# Replacements in a 69-residue minibinder against a Bet v I family protein

The surface covered here was an exposed patch of mixed character: edge-to-face stretches of strand carrying valines and a leucine, ringed by acidic and basic side chains, with a short helix and two loops alongside. It belongs to a Bet v I/Major latex protein domain-containing protein from Paniceae, part of the family named after the major birch pollen allergen. The binder laid two helices across it. Structures and binding outcomes alike were computed; nothing was measured.

Target: MVAGNITEEVTTAVSAELLWKATFAGDESALRKVLAGLIDAVEVKGDGGPGSLFTLKFNPAVGAATVLKSRLAARDSAARVISWDEVVVEGGEVAAEQFKSQVVQVKVEPAGAGGCVAKLTVEYERLDGTPLSPVDQAKLMKGYVGFIKKAEENLVARPGEFA

Starting binder: SKKLSKKTKARIKRLRKSIKELMEAIEKVKKEIAALGEDDEEEREEKERELDRLAFRAREQMEFLRALQ

Structure prediction before any mutation:
């Protein structure tokens, strides 16, 4: 059984507090607004805490992905750490069906000049026991980096909507 | 089935393969749990969490598969 671990750091111009509040703190309305243009809908099954299923429906104009279903594993607002398991990824470049588990963690930390760093980690285990190719690793991380950069774009463009 | 696009048929095939493999992994974990002794409480809890994750994933993929057909 082979597990993989991929880490990327994403620097943003917005504060750790704002990125966390708008994207990861559990405010469904904020999440819909901060990912506007990328996703068309967010649906939550459960109370929004660990074990809840989040369904994101993508804007068909922006790519091949159509649906993402994620099960929240942990949210620690004091540490600004969140993690979830990707259980369905429809239309993306790296299909969730190949995984026994695909757990994404984001830790948000303050950085200089009022910005922040999002430390993105994906821990995965594939059903066939093999590691992802470097190309597929890059494709997987590009998608998650894209989520963070879209959130940054909207926060910069519409700061008053997330106060 | 004749109404389904080539792309949708490929998605169905991948989902069926994944679900079958998840069910096999679930059965393997169940056997591992059954083989644990009374002094293996921490390992039992870890394997039961793994079982929950696999079962959840399989159920969600089965529901998605049903919606495609």
């Amino acid at each position: 059984m082979v597990a993989g671990n991929i880490t990327e750091e994403v620097t943003t111009a917005v504060s750790a507090e704002l990125l966390w509040k708008a994207t990861f703190a559990g405010d469904e309305s904020a999440l819909r607004k901060v990912l506007a243009g990328l996703i068309d809908a967010v649906e939550v099954k459960g109370d929004g805490g660990p074990g809840s299923l989040f369904t994101l429906k993508f804007n068909p104009a922006v790519g091949a992905a159509t649906v993402l279903k994620s099960r929240l594993a942990a949210r620690d607002s004091a540490a600004r750490v969140i993690s979830w398991d990707e259980v369905v990824v429809e239309g993306g470049e790296v299909a969730a069906e190949q995984f026994k588990s695909q757990v994404v963690q984001v830790k948000v930390e303050p950085a200089g000049a009022g910005g922040c760093v999002a430390k993105l980690t994906v821990e995965y285990e594939r059903l066939d026991g093999t590691p992802l190719s470097p190309v597929d690793q890059a494709k997987l991380m590009k998608g998650y980096v894209g989520f963070i950069k879209k959130a940054e774009e909207n926060l910069v463009a519409r700061p008053g909507e997330f106060a | 089935s004749k109404k389904l696009s080539k792309k949708t048929k490929a998605r169905i095939k991948r989902l069926r393969k994944s679900i079958k493999e998840l069910m096999e992994a679930i059965e393997k974990v169940k056997k591992e749990i059954a083989a644990l002794g009374e002094d293996d409480e921490e390992e039992r809890e870890e394997k039961e969490r793994e079982l929950d994750r696999l079962a959840f994933r399989a159920r969600e993929q089965m529901e998605f598969l049903r919606a495609l057909q």

In the starting model, helix 1 of the binder faced the target's E90, E97 and L127. Its R11 paired with E90, S18 hydrogen-bonded to the backbone of E97, and E21 and L22 lay against L127. Helix 2 crossed the strands. There F56 covered the target's L53, R71 and V87, L54 rested on K100, and F64 met V88 and E90. R57 paired with D85 and hydrogen-bonded to the backbone of E86, A96 and K100. Each step below was compared with the baseline, meaning the best design so far.

## Step 1: L22V and R57N

Binding to the target under L22V and R57N together was predicted to be badly impaired, so the baseline stood. L22, on helix 1, had packed against the target's L127; R57, on helix 2, had held D85 and three backbone positions. With both replaced, the model gave no trustworthy placement, so new contacts could not be read. Asparagine is shorter and uncharged, so losing the pairing with D85 may have mattered, but the two replacements cannot be separated.

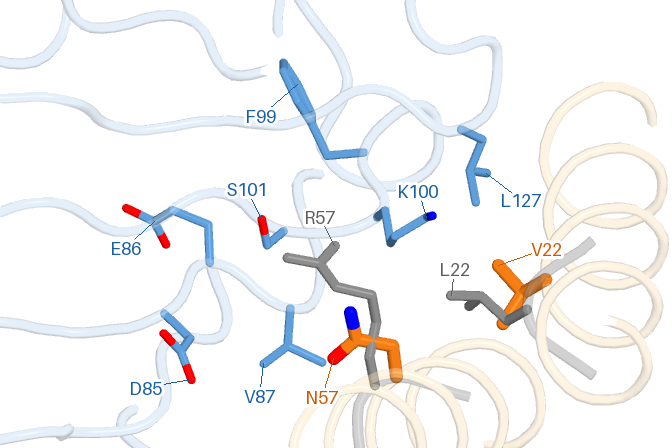
Close-up of L22V and R57N, with old side chains in gray, new ones in orange and target residues, including D85, K100 and L127, in blue. In every panel, a dashed line is a polar contact in that particular model; only those that persist from model to model count as bonds in the text.

## Step 2: F56T

F56T, applied to this binder, yielded a looser predicted binder of the target, and the baseline was kept. F56 sat mid-interface on helix 2, over the target's L53, R71 and V87. Threonine kept only R71. E60 gained a salt bridge with K69 and R14 a contact with E97, yet the prediction still fell. The likely cause was the loss of greasy surface over L53 and V87.

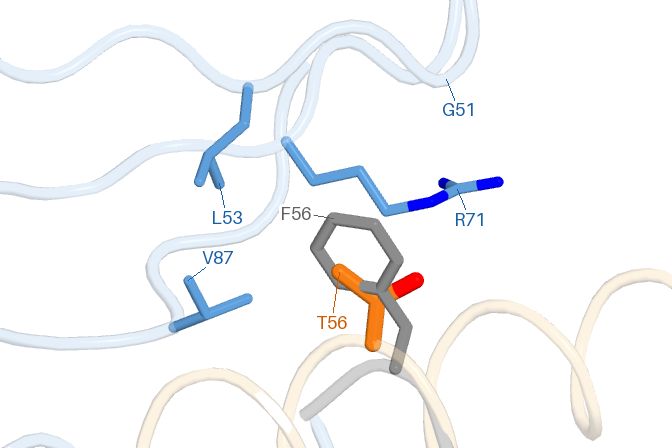
Close-up of F56T beside the target's G51, L53, R71 and V87.

## Step 3: S18R and E21N

Note re S18R with E21N: expected to weaken affinity for the target; not carried forward. Both positions are on helix 1. S18 had hydrogen-bonded to the backbone of the target's E97; R18 instead paired with E90 while touching A96 and E97. N21 stayed against L127, as E21 had. Elsewhere, L15 lost E97, L22 lost L127, and R57 lost its bond to the backbone of A96, although E50 and E60 gained salt bridges with K100 and K69. New charge pairs perhaps did not repay the lost contacts, and the pair leaves each replacement's share unknown.

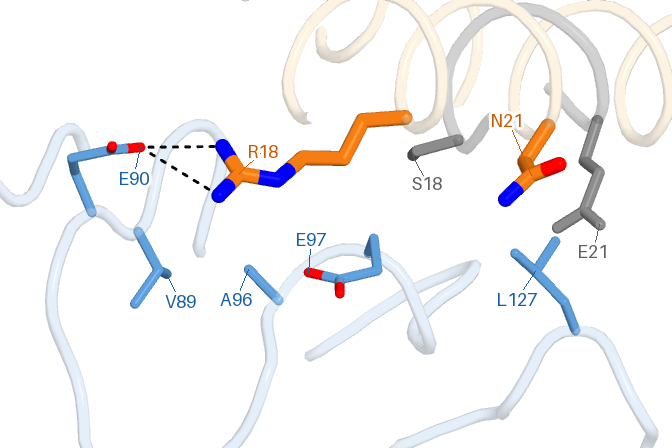
Close-up of S18R and E21N near the target's V89, E90, A96, E97 and L127.

## Step 4: L54N

L54N on the binder: predicted binding far down vs. the baseline, which remained in place. L54, on helix 2, had packed on the target's K100, and N54 hardly reached it. R11 moved its salt bridge from E90 to E97 and added a hydrogen bond to the backbone of V89, without rescuing the prediction. Leucine probably suited the carbon-rich part of the lysine side chain better than a polar amide did.

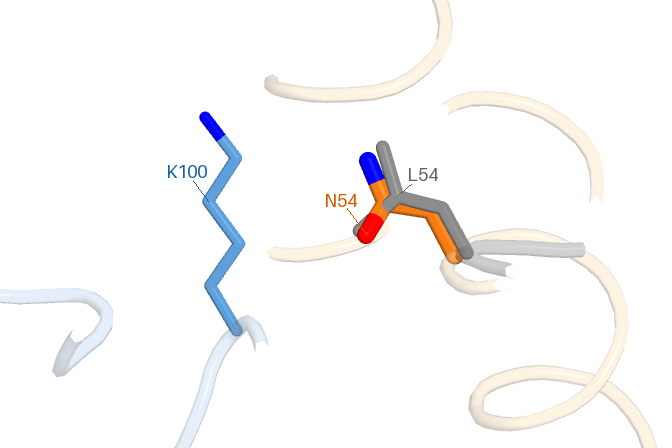
Close-up of L54N and the target's K100.

## Step 5: E21R

Binding to the target under E21R was predicted to be preserved, with no gain to carry forward. This helix 1 position lay against the target's L127 before and after. Reversing the charge altered no listed contact, which suggests that the charge here did little work.

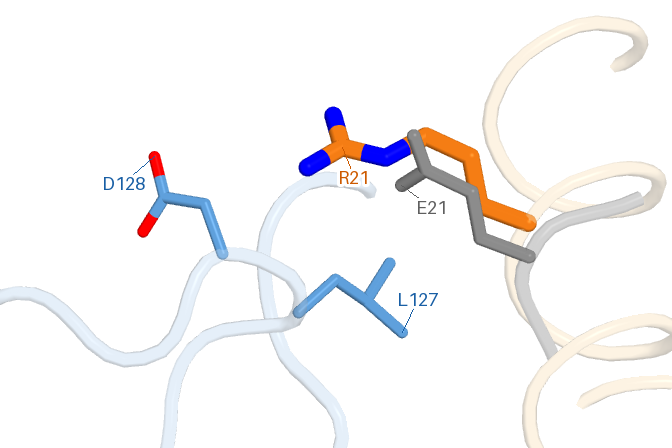
Close-up of E21R beside the target's L127 and D128.

## Step 6: F56Y and Q61F

F56Y with Q61F, applied to this binder, yielded a predicted binder about equivalent to the baseline, which was retained. Both sit on helix 2. Y56 kept the target's L53 and R71 but lost V87. F61 gave up Q61's hydrogen bond to the backbone of V87 and packed on E97. R11 and E60 gained salt bridges with E97 and K69, while R11's packing on E90, E60's on L53 and R57's bond to the backbone of A96 were lost. Gains and losses may have offset one another; neither replacement was tested alone.

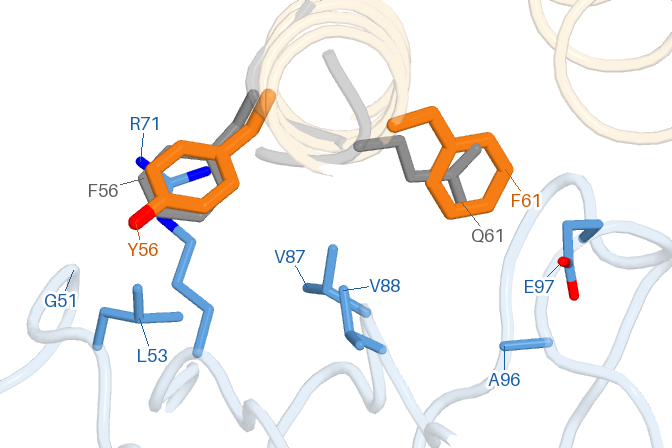
Close-up of F56Y and Q61F among the target's G51, L53, R71, V87, V88, A96 and E97.

## Step 7: F64V

Note re F64V: predicted to improve affinity for the target, and V64 entered the baseline. On helix 2, F64 had touched both V88 and E90 of the target; V64 kept V88 alone. R11 now paired with E97 rather than E90. A smaller greasy side chain may have fitted beside V88 without setting an aromatic ring against a charged glutamate.

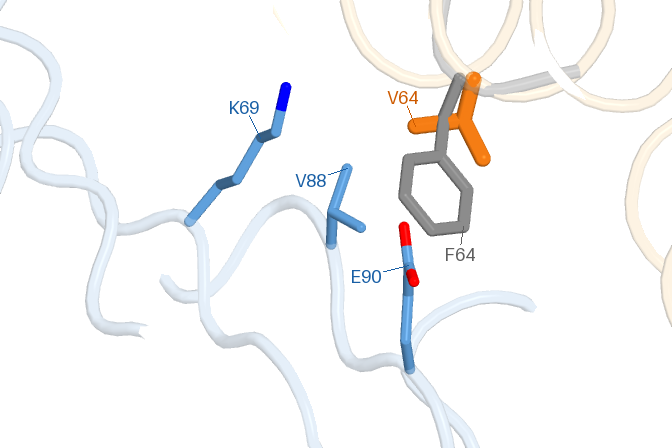
Close-up of F64V near the target's K69, V88 and E90.

## Step 8: L54P

L54P on the binder: predicted binding far down vs. the baseline, so L54 stayed. The leucine's packing on the target's K100 vanished, and P54 held no lasting contact of its own. R53 picked up D85. Proline commonly disrupts helices, and here it also removed the side chain that covered K100; either could explain the drop.

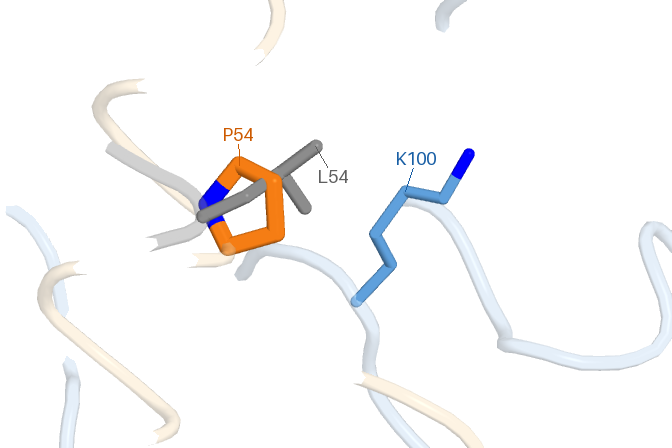
Close-up of L54P and the target's K100.

## Step 9: E21M

Binding to the target under E21M was predicted to be preserved, and E21 stayed in the baseline. On helix 1, M21 lay against the target's L127 just as the glutamate had. Methionine is a greasier partner for leucine, but that brought no visible advantage.

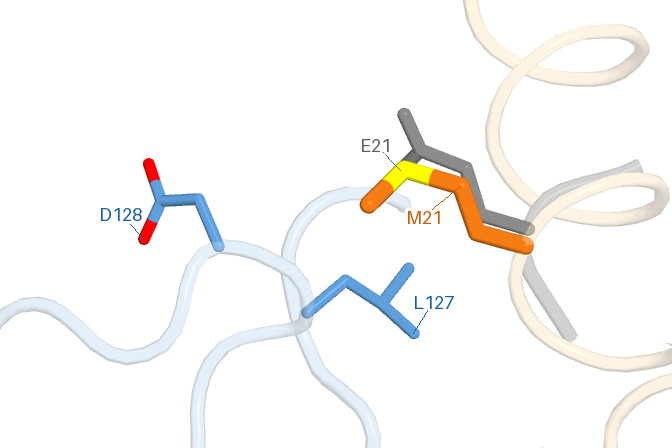
Close-up of E21M beside the target's L127 and D128.

## Step 10: E21Y

E21Y, applied to this binder, yielded a looser predicted binder of the target and was set aside. Y21 still packed on the target's L127, with no other contact change listed. The contacts therefore do not explain the result.

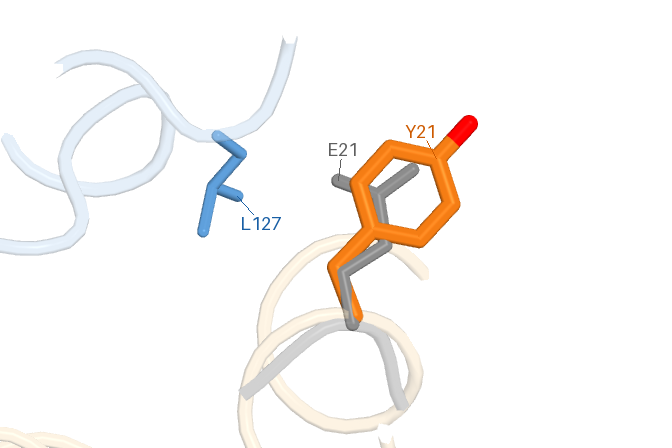
Close-up of E21Y against the target's L127.

## Step 11: L22K

Note re L22K: expected to weaken affinity for the target greatly; the baseline kept L22. The leucine, on helix 1, had packed on the target's L127. K22 swapped that for a hydrogen bond to the backbone of F99, while Q61 lost its bond to the backbone of V87. A charged lysine was probably a poor substitute for a greasy side chain facing leucine.

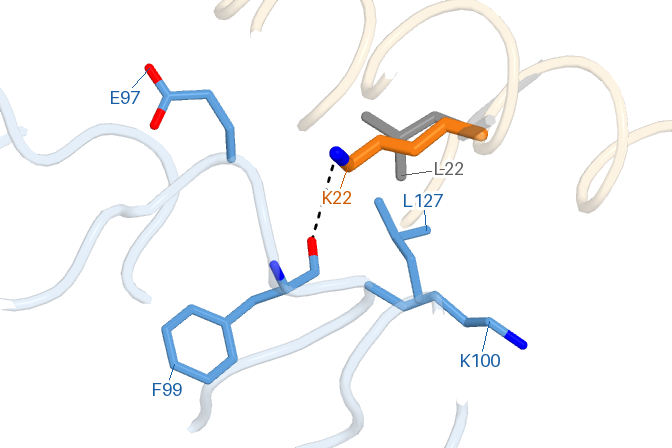
Close-up of L22K near the target's E97, F99, K100 and L127.

## Step 12: R11F

R11F on the binder: predicted binding up vs. the baseline, and F11 was carried forward. In the design with V64, R11 on helix 1 had paired with the target's E97, packed on E90 and hydrogen-bonded to the backbone of V89. F11 gave up the polar links and packed on V89, E90 and E97, while V64 also reached K69. Greasy contact with V89 may have been worth more than the exposed charge pair.

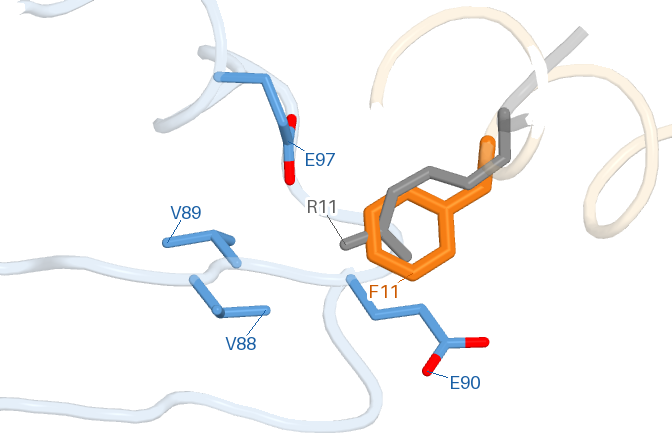
Close-up of R11F across the target's V88, V89, E90 and E97.

## Step 13: F56A

Binding to the target under F56A was predicted to be impaired, and F56 was retained. Alanine, at this central helix 2 position, kept R71 but lost the target's L53 and V87, the same pattern as threonine. D52 also lost its salt bridge with R71. Lost greasy coverage again seems the likeliest reason.

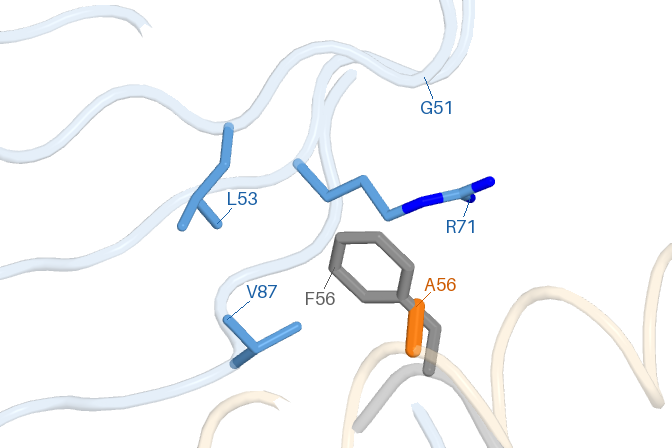
Close-up of F56A beside the target's G51, L53, R71 and V87.

## Step 14: E63L

E63L, applied to this binder, yielded a predicted binder about equivalent to the baseline, which did not change. E63, on helix 2, had formed a salt bridge with the target's K45. L63 hardly met that lysine, but E60 took over the pairing, which may be why little was lost.

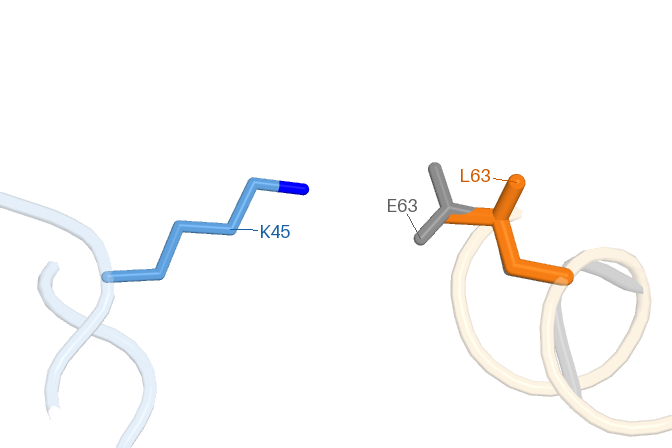
Close-up of E63L and the target's K45.

## Step 15: V64A

Note re V64A: predicted to leave affinity for the target much as it was, so V64 stayed. On helix 2, the valine had packed on the target's K69 and V88. Alanine barely met V88 and no longer packed on K69, suggesting that these contacts contributed modestly.

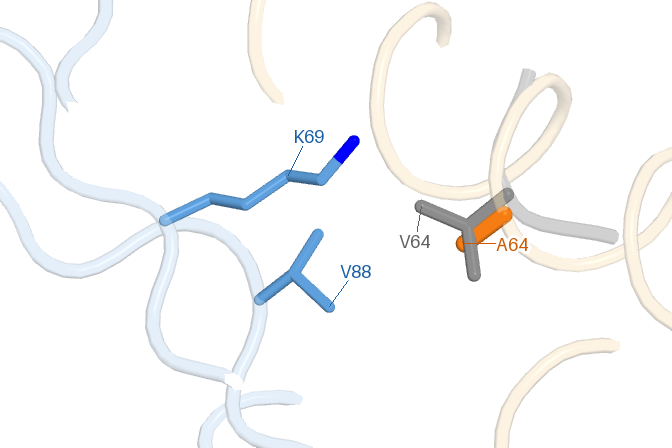
Close-up of V64A near the target's K69 and V88.

## Step 16: E46Q and E60R

E46Q with E60R on the binder: predicted binding far down vs. the baseline, which was left as it was. Both positions are on helix 2. E46 had no lasting target contact, whereas E60 packed on the target's L53 and V87. No reliable arrangement emerged for the variant. Arginine at 60 might have been unwelcome near K45 and K69, but the pair was not separated.

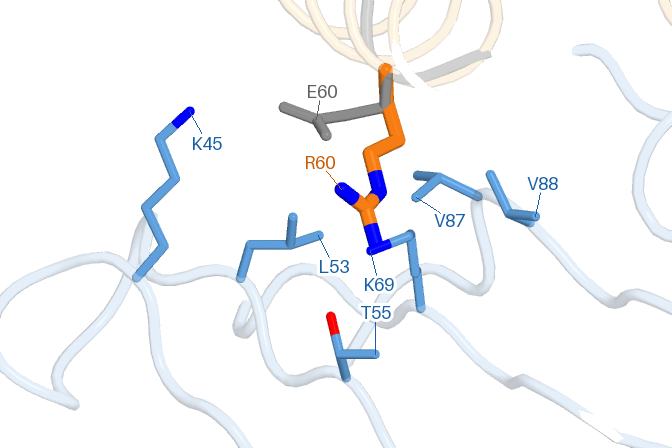
Close-up of E60R, laid onto the earlier design's pose, near the target's K45, L53, T55, K69, V87 and V88.

## Step 17: E48L and E60I

Binding to the target under E48L and E60I was predicted to be improved, and both replacements joined the baseline. On helix 2, position 48 had no lasting target contact before or after. I60 packed on the target's L53 and V87, as E60 had. F11 gained V88 while V64 lost it. Isoleucine is a more natural neighbor for leucine and valine than glutamate, a plausible reason, though E48L's share is unknown.

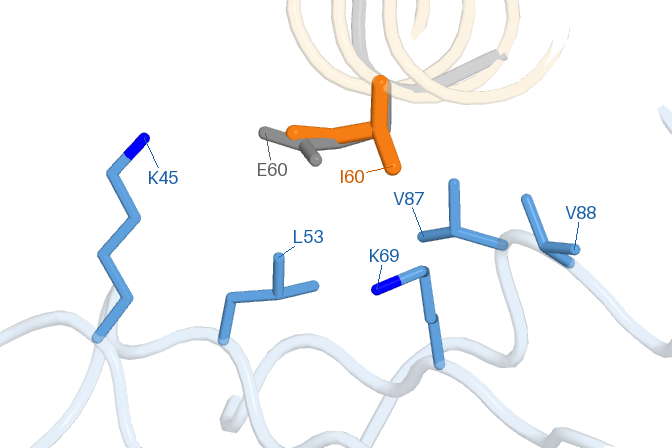
Close-up of E60I among the target's K45, L53, K69, V87 and V88.

## Step 18: E21G and F56A

E21G with F56A, applied to this binder, yielded a predicted binder about equivalent to the baseline, which again stood. G21, on helix 1, barely met the target's L127; A56, on helix 2, kept R71 but lost L53 and V87. F56A alone had looked worse in step 13, before L48 and I60 were present. The contacts do not settle whether those residues or E21G made the difference.

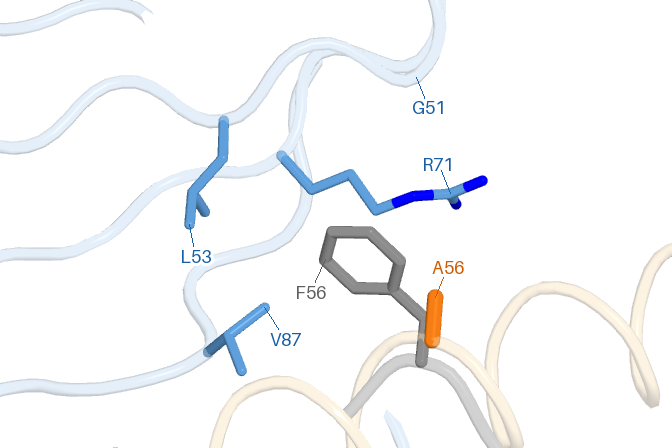
Close-up of F56A beside the target's G51, L53, R71 and V87.

## The overall best design

The design from step 17 finished as the overall best, carrying R11F, E48L, E60I and F64V. Its predicted binding was far better than the starting binder's, and its interface was modelled with confidence.

Final binder: SKKLSKKTKAFIKRLRKSIKELMEAIEKVKKEIAALGEDDEEEREEKLRELDRLAFRARIQMEVLRALQ

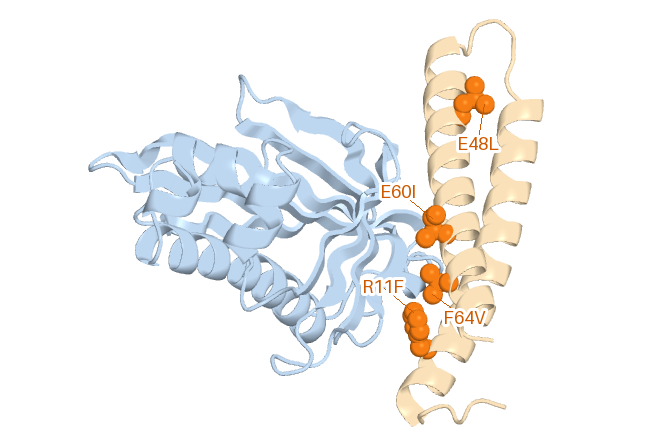
The whole final complex, with the target in pale blue, the binder in pale orange and the side chains that differ from the start as orange spheres.

## What this target wants from a binder

The predictions favor a greasy center on helix 2. Position 60 faces the target's L53 and V87, where isoleucine, tested with E48L, accompanied a gain. Position 56 covers the same pair plus R71; an aromatic looked safer than threonine or alanine in earlier designs, though alanine was tolerated later alongside E21G. L54 should stay over K100, since both asparagine and proline were predicted to cost a great deal. At 64, valine was favored over phenylalanine, and alanine did about as well as valine.

On helix 1, phenylalanine at 11 was favored against V88, E90 and E97, and leucine at 22 against L127. Lysine at 22 looked very costly; valine there was tried only with R57N. Position 21 tolerated arginine and methionine, but not tyrosine.

Polar links frame this center. R57, with D85 and nearby backbone, and S18, with the backbone of E97, are worth keeping, although each was tested only in a pair. Charge alone was a weak guide: R11's salt bridge proved replaceable, and so did E63's. One loose end is E50, which sits near the target's E125 with like charge and remains untested.